# Mutational analysis of a minibinder against a Clostridium DUF2383 protein

The target was a DUF2383 domain-containing protein from Clostridium.

Target sequence: MAYTIIDIINNLIDIEKKGFSIFREISNNCEDLRISIVSKTIANQERKYTQYYENLKKDIDVLDKEDIDFSIYDRISSRMQQFKISITMPVVTDIKKLINFARELSKENLALLIYIQGQLIRKETDTNMLAYNIMGKIIEEQEKYSKSLKALYK

Starting binder sequence: DEMLRRLIDNPFEVAREMEEGHLGAARRRGASEGALERIRRGFRKAFRFLREIRRQAEEDERRRRAQ

Modelled complex:
């Protein structure tokens, strides 16, 4: 079985869905309306990233995609699974803790994306690969989100 | 800055939808007008909080642009 950038994006979708689930659950279970409202807003944004990835797959589907070396994919897949498992329900007692959780999750997600892109490089010409360039676009989108979270509440 | 506007404006949209939902559910349960007003008051407090967040975010953006 050969792996491509599509397989990486599928795992990123699973990670986004886990984030969505957590923020939705916080919103549904919290009596503090401030926390509930902001958590649902963040959950809605996670769902938009899921849609972004689904649309990106459609755009890529018509392109010739390079096979990813199995040992490289194994390392990437392992790191993605490790991050996904680390995403657990936080204890949220106030709005600042909610927003800090979202910030830390976003930071860790960005670090994962950068790690993935770095693993795709094994020689100088690898920066011309579809997978490398697609990861670059994904990283740019995540940087915008991370910056917005930093500005949201001090 | 489209993403920042979404994070600033979307909470108000979410809050409006949640208020409508809470009021609707309470009416279906036969809640008194006093109970409905308590729900409205709770959301008014939440809206005040959201306006404060928006004000702070807009002030921080002005400082960034001045740099």
């Amino acid at each position: 079985m050969a792996y491509t950038i599509i397989d990486i994006i599928n795992n990123l979708i699973d990670i986004e869905k886990k984030g969505f689930s957590i923020f939705r659950e916080i919103s549904n279970n919290c009596e503090d309306l401030r926390i509930s409202i902001v958590s649902k807003t963040i959950a809605n944004q996670e769902r938009k990233y899921t849609q972004y990835y689904e649309n990106l797959k459609k755009d890529i589907d018509v392109l010739d995609k390079e096979d990813i070396d199995f040992s490289i994919y194994d390392r990437i897949s392992s790191r993605m699974q490790q991050f996904k498992i680390s995403i657990t329900m936080p204890v949220v007692t106030d709005i600042k803790k909610l927003i800090n959780f979202a910030r830390e999750l976003s930071k860790e997600n960005l670090a994962l994306l950068i790690y993935i892109q770095g693993q795709l490089i094994r020689k100088e010409t690898d920066t011309n690969m579809l997978a490398y360039n697609i990861m670059g676009k994904i990283i740019e989108e995540q940087e915008k989100y991370s910056k917005s979270l930093k500005a949201l509440y001090k | 800055d489209e993403m920042l506007r979404r994070l600033i404006d979307n909470p108000f949209e979410v809050a409006r939808e949640m208020e409508e939902g809470h009021l609707g559910a309470a009416r279906r349960r036969g809640a008194s007008e006093g109970a409905l007003e308590r729900i409205r008051r709770g959301f008014r407090k939440a809206f005040r909080f959201l306006r404060e967040i928006r004000r702070q975010a807009e002030e921080d953006e002005r400082r960034r642009r001045a740099q």

All structures and binding outcomes described here were computed, and none was measured in an assay.

## 1. A15M

The first trial replaced A15, which lay in the binder's first helix against target I37, with methionine. The variant's predicted engagement with the target faded sharply, and the starting sequence remained the working design. M15 still touched I37 and gained no other partner. The contacts did not explain the loss, although the site may have had room only for a small side chain.

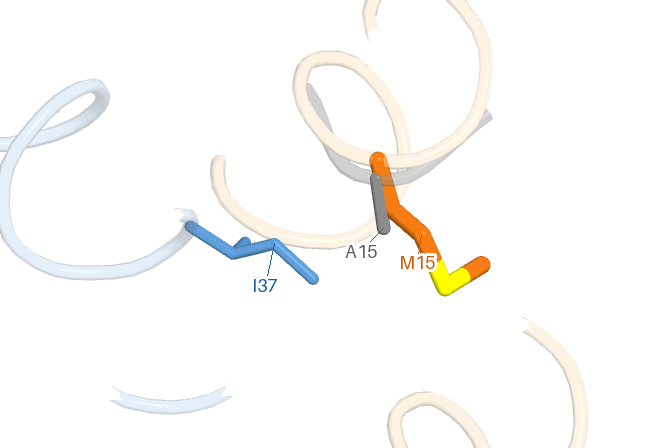
A15M beside target I37, with the old side chain in gray, the new one in orange and target residues in blue. Each close-up shows one of several predicted models, with close polar atoms joined by dashes; the discussion ignores those that don't recur across predictions.

## 2. M18Q

Binder M18, further along the first helix, rested against target S36 and I37. All told, the M18Q variant was predicted to bind much more strongly, and it became the working design. Q18 kept the contact with I37 and formed a hydrogen bond to S36. Glutamine has a reach similar to methionine's but ends in a polar amide, which probably made it a better partner for the serine.

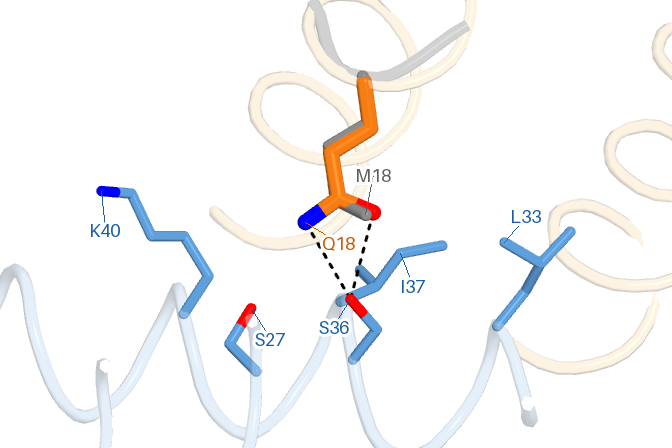
M18Q with target S27, L33, S36, I37 and K40.

## 3. F49A

F49A removed an aromatic ring in the binder's second helix that lay against target R34 and I95. Predicted binding deteriorated severely, and the mutation was discarded. The variant could not be placed reliably on the target. The ring had probably anchored this helix by covering the isoleucine and the aliphatic part of the arginine, a span too wide for a methyl group.

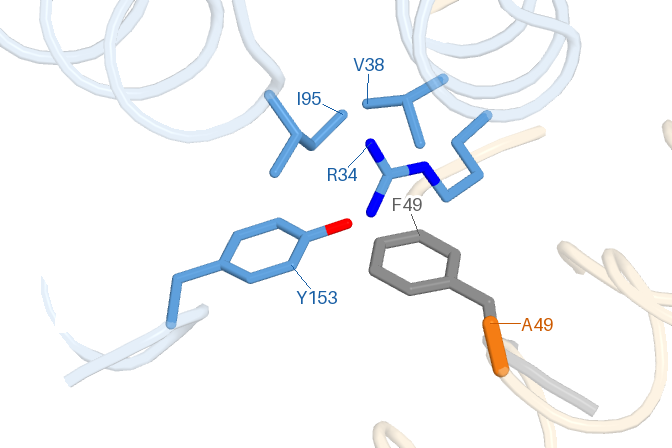
F49A, overlaid on the earlier design's pose, with target R34, V38, I95 and Y153.

## 4. I53P

One turn later, binder I53 contacted target L152 and Y153. The computed affinity of the I53P variant came out far behind that of the working design, which was retained. No dependable binding mode emerged. Proline lacks the backbone amide hydrogen that a helix needs, so the mutation may have distorted the second helix as well as removing a hydrophobic contact.

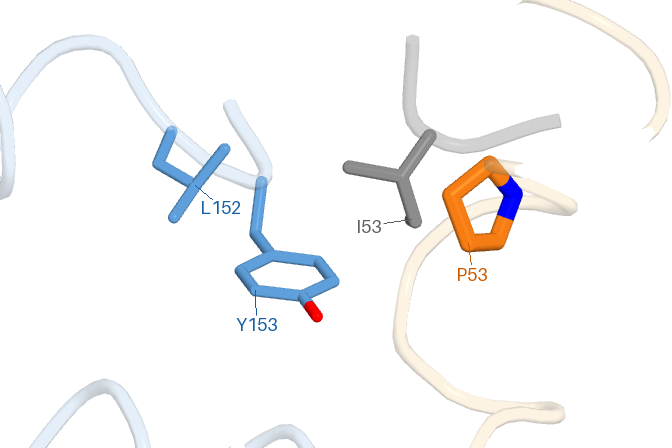
I53P, overlaid on the earlier design's pose, with target L152 and Y153.

## 5. L50Y

Binder L50, also in the second helix, only grazed target I37. The predicted effect of L50Y was to reduce binding greatly, and it was not kept. The position of the variant on the target was uncertain. A larger, rigid ring with a polar hydroxyl may have crowded either the interface or the binder's own core.

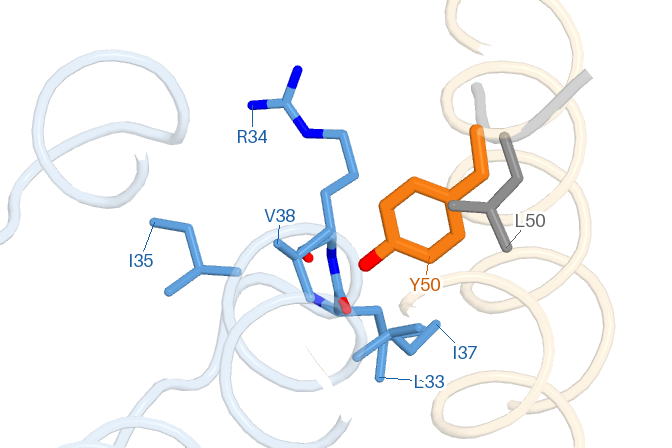
L50Y, overlaid on the earlier design's pose, with target L33, R34, I35, I37 and V38.

## 6. L4A

Near the start of the first helix, binder L4 lay against target S148 and made a backbone hydrogen bond to it. L4A was likely a major setback, so leucine stayed. A4 scarcely reached S148, the hydrogen bond disappeared, and binder M3 lost its contacts with target Q45, Y145 and S148. A contact gained between binder D60 and target K154 did not compensate. The leucine's bulk had probably helped seat this end of the helix.

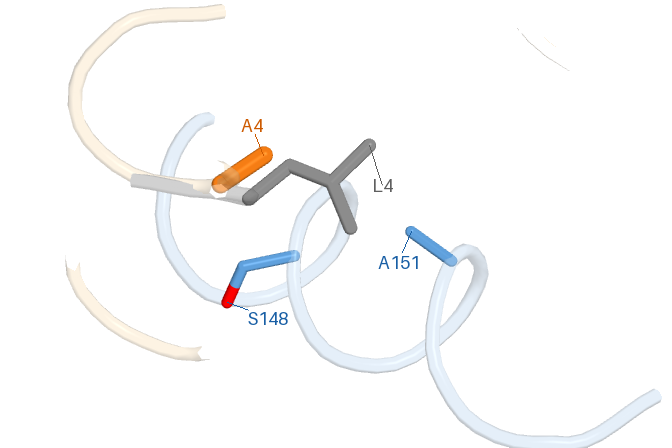
L4A with target S148 and A151.

## 7. P11M

Binder P11, in the first helix, touched target T41. With P11M, predicted engagement intensified, and the working design now carried P11M/M18Q. M11 kept T41 and extended to target V38 and L152, although binder M3 lost target Q45 and binder L7 lost target Y145 and S148. The flexible, nonpolar side chain probably filled a hydrophobic patch beyond proline's reach. Removing the proline may also have eased the helix backbone.

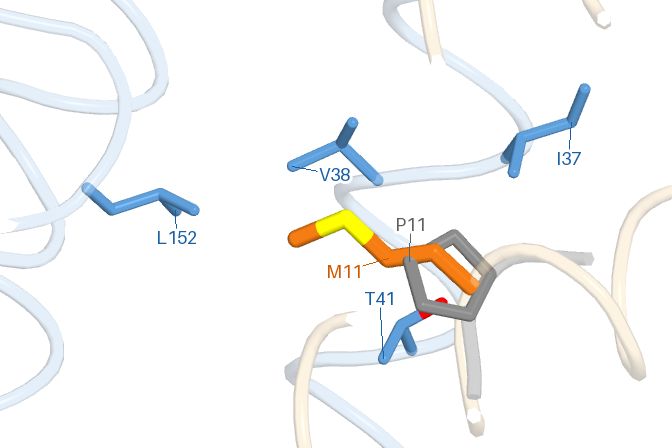
P11M with target I37, V38, T41 and L152.

## 8. D60M

Binder D60, late in the second helix, had formed a salt bridge with target K154 in the starting design but now only brushed it. On the whole, the D60M variant was predicted to bind no differently, and it was not adopted. M60 lay against target A151 instead. Exchanging a marginal polar contact for a small nonpolar one apparently mattered little at this edge of the interface.

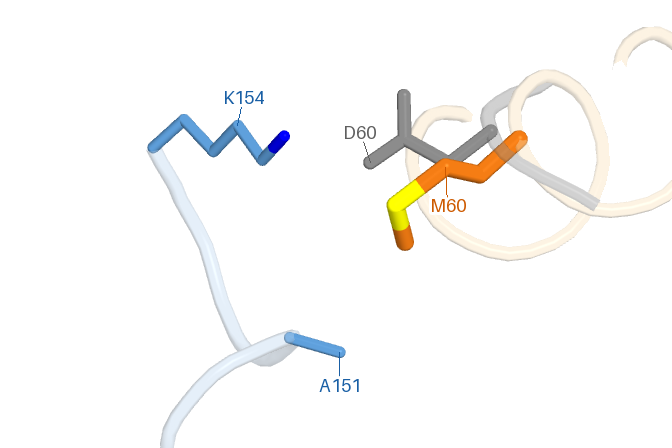
D60M with target A151 and K154.

## 9. V14P

Binder V14 sat within the first helix against target I37, K40 and T41. On its mutation to proline, modelled binding deteriorated markedly, and the working design stood. P14 lost I37 and made only glancing contact with target K40, T41 and N44. Binder I8 and L50 gained contacts with target L152 and I37, respectively, which suggested some rearrangement. Both the loss of valine's close fit and strain in the helix could have contributed.

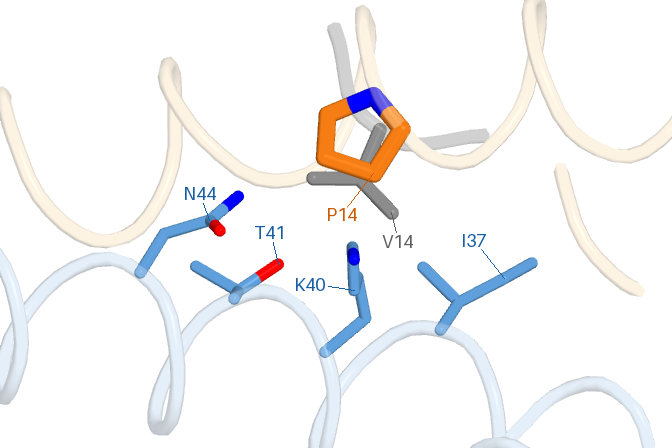
V14P with target I37, K40, T41 and N44.

## 10. M3P

Binder M3 contacted target K144, Y145 and S148. The predicted affinity of the M3P variant came out about even with that of the working design, and methionine was retained. P3 touched only K144, and the backbone hydrogen bond from binder L4 to target S148 was lost, so these interactions seemed to contribute little. Proline was probably tolerated because the first turn of a helix does not need its amide hydrogens for helical bonding.

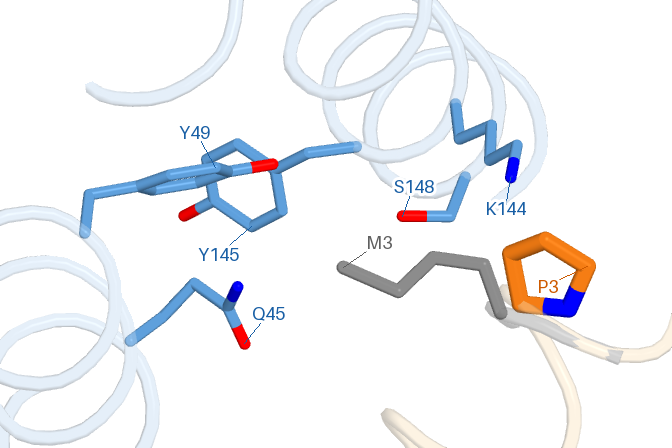
M3P with target Q45, Y49, K144, Y145 and S148.

## 11. D60E

D60E lengthened the acidic binder side chain that skimmed target K154. It did essentially nothing to computed binding and was not carried forward. E60 made equally slight contact with the lysine, while binder Q56 gained a contact with target Y153. The extra methylene did not restore the salt bridge, perhaps because both side chains were mobile and exposed to solvent.

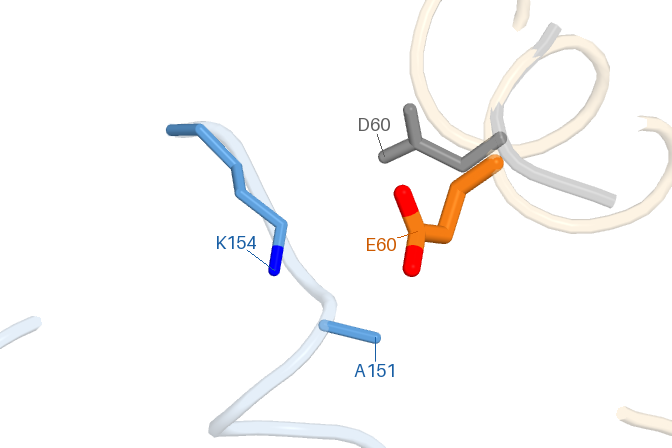
D60E with target A151 and K154.

## 12. A46K

Binder A46, in the second helix, lightly touched target L33 and I37. A46K was likely a large setback and was rejected. K46 made fuller contact with both residues and also reached target R34, but this placed a positive charge among hydrophobic side chains and close to an arginine. Desolvation, repulsion or crowding probably outweighed the added contact.

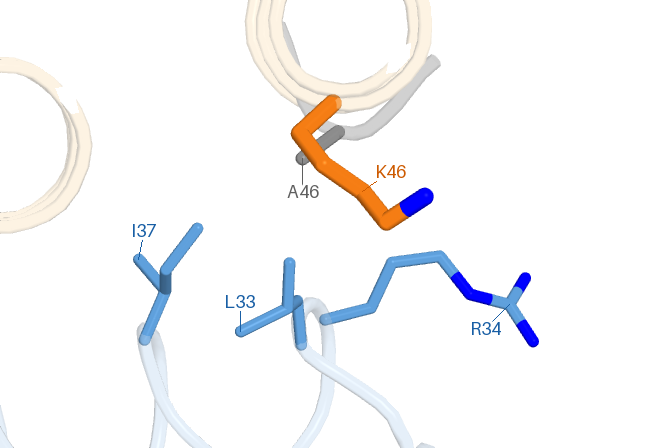
A46K with target L33, R34 and I37.

## 13. M3A

M3A shortened the binder side chain that met target K144, Y145 and S148. Predicted engagement remained about steady, and the working design was unchanged. Like proline, alanine kept only K144, and binder L4 again lost its hydrogen bond to target S148. This suggested that the earlier cost of L4A had arisen more from the missing leucine side chain than from that bond, although L4A was tested before P11M was introduced.

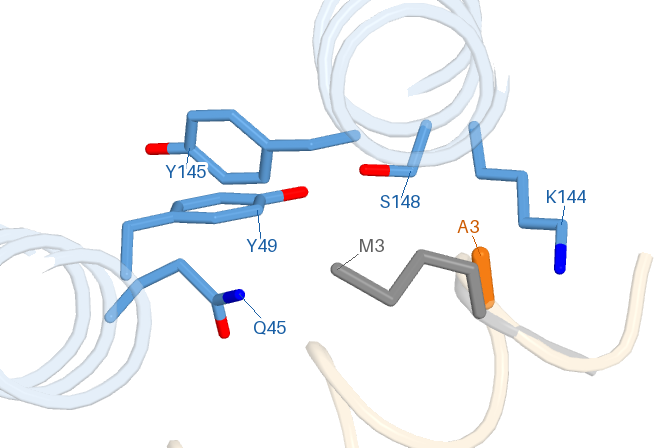
M3A with target Q45, Y49, K144, Y145 and S148.

## 14. M11E

M11E put a carboxylate where binder M11 met target V38, T41 and L152. Overall, the variant was predicted to bind far more weakly, and methionine was kept. No trustworthy arrangement of the complex was obtained. Glutamate approaches methionine in length, but its charge would be costly to bury against valine and leucine. Together with P11M, this suggested that the site rewarded reach only when the side chain was nonpolar.

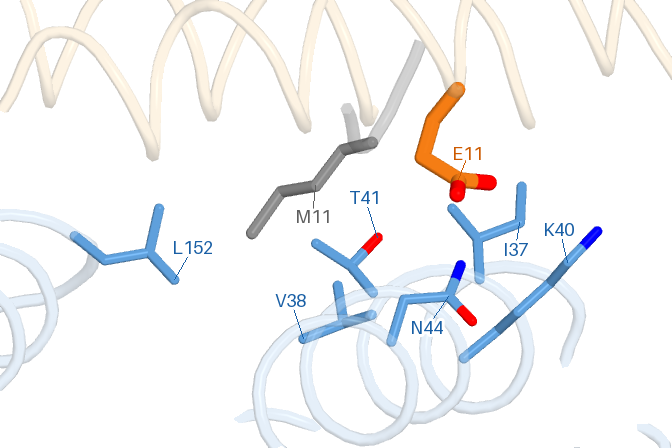
M11E with target I37, V38, K40, T41, N44 and L152.

## 15. N10T

Binder N10, in the first helix, had faint contacts with target T41, Q45 and K48. With N10T, predicted binding held roughly steady, and the mutation was set aside. T10 settled against T41, while binder V14 lost its contact with the same residue. One small contact seemed simply to have replaced another.

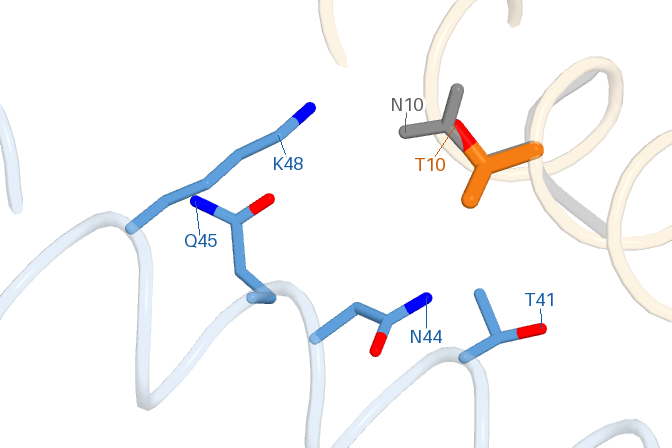
N10T with target T41, N44, Q45 and K48.

## 16. D60W

D60W introduced a large aromatic ring where binder D60 grazed target K154. Computed affinity came out about level with the working design, which was retained. W60 rested on target A151, as methionine had, and binder L50 gained a contact with target I37. Acidic, aliphatic and aromatic residues had all behaved alike here, consistent with a peripheral position.

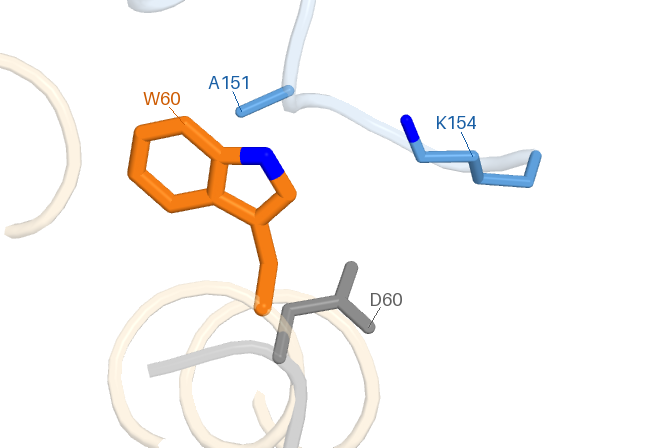
D60W with target A151 and K154.

## The resulting design and the target's preferences

The best design was P11M/M18Q, which was predicted to bind far better than the starting sequence and had a confidently modelled interface.

Final binder sequence: DEMLRRLIDNMFEVAREQEEGHLGAARRRGASEGALERIRRGFRKAFRFLREIRRQAEEDERRRRAQ

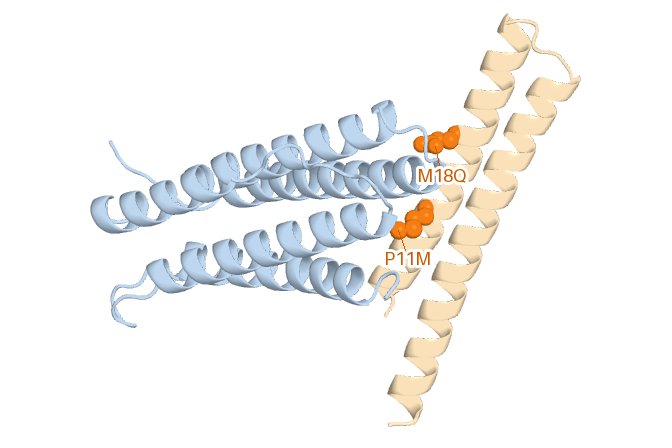
The whole final complex, with the target in pale blue, the binder in pale orange and the P11M/M18Q side chains as orange spheres.

The predictions favored a largely hydrophobic interface with a well-placed polar contact. On the binder's first helix, this meant a long nonpolar side chain at position 11 for target V38, T41 and L152, and glutamine at 18 to hydrogen bond with target S36. Leucine was preferred at binder position 4, against target S148 and L152, with valine at 14 and a small residue at 15 beside target I37. On the second helix, the predictions favored aromatic F49 against target R34, I95 and Y153, and hydrophobic I53 against target Y153. Binder F43 contacted target L33 but was not tested.

The predictions disfavored charge at binder positions 11 and 46, larger side chains at 15 and 50, truncation to alanine at 4 and 49, and proline at 14 and 53. Most of these preferences rested on a single substitution. Binder positions 3, 10 and 60 tolerated every replacement tried without a predicted gain, so added contacts counted for little unless their size and chemistry suited the core of the site.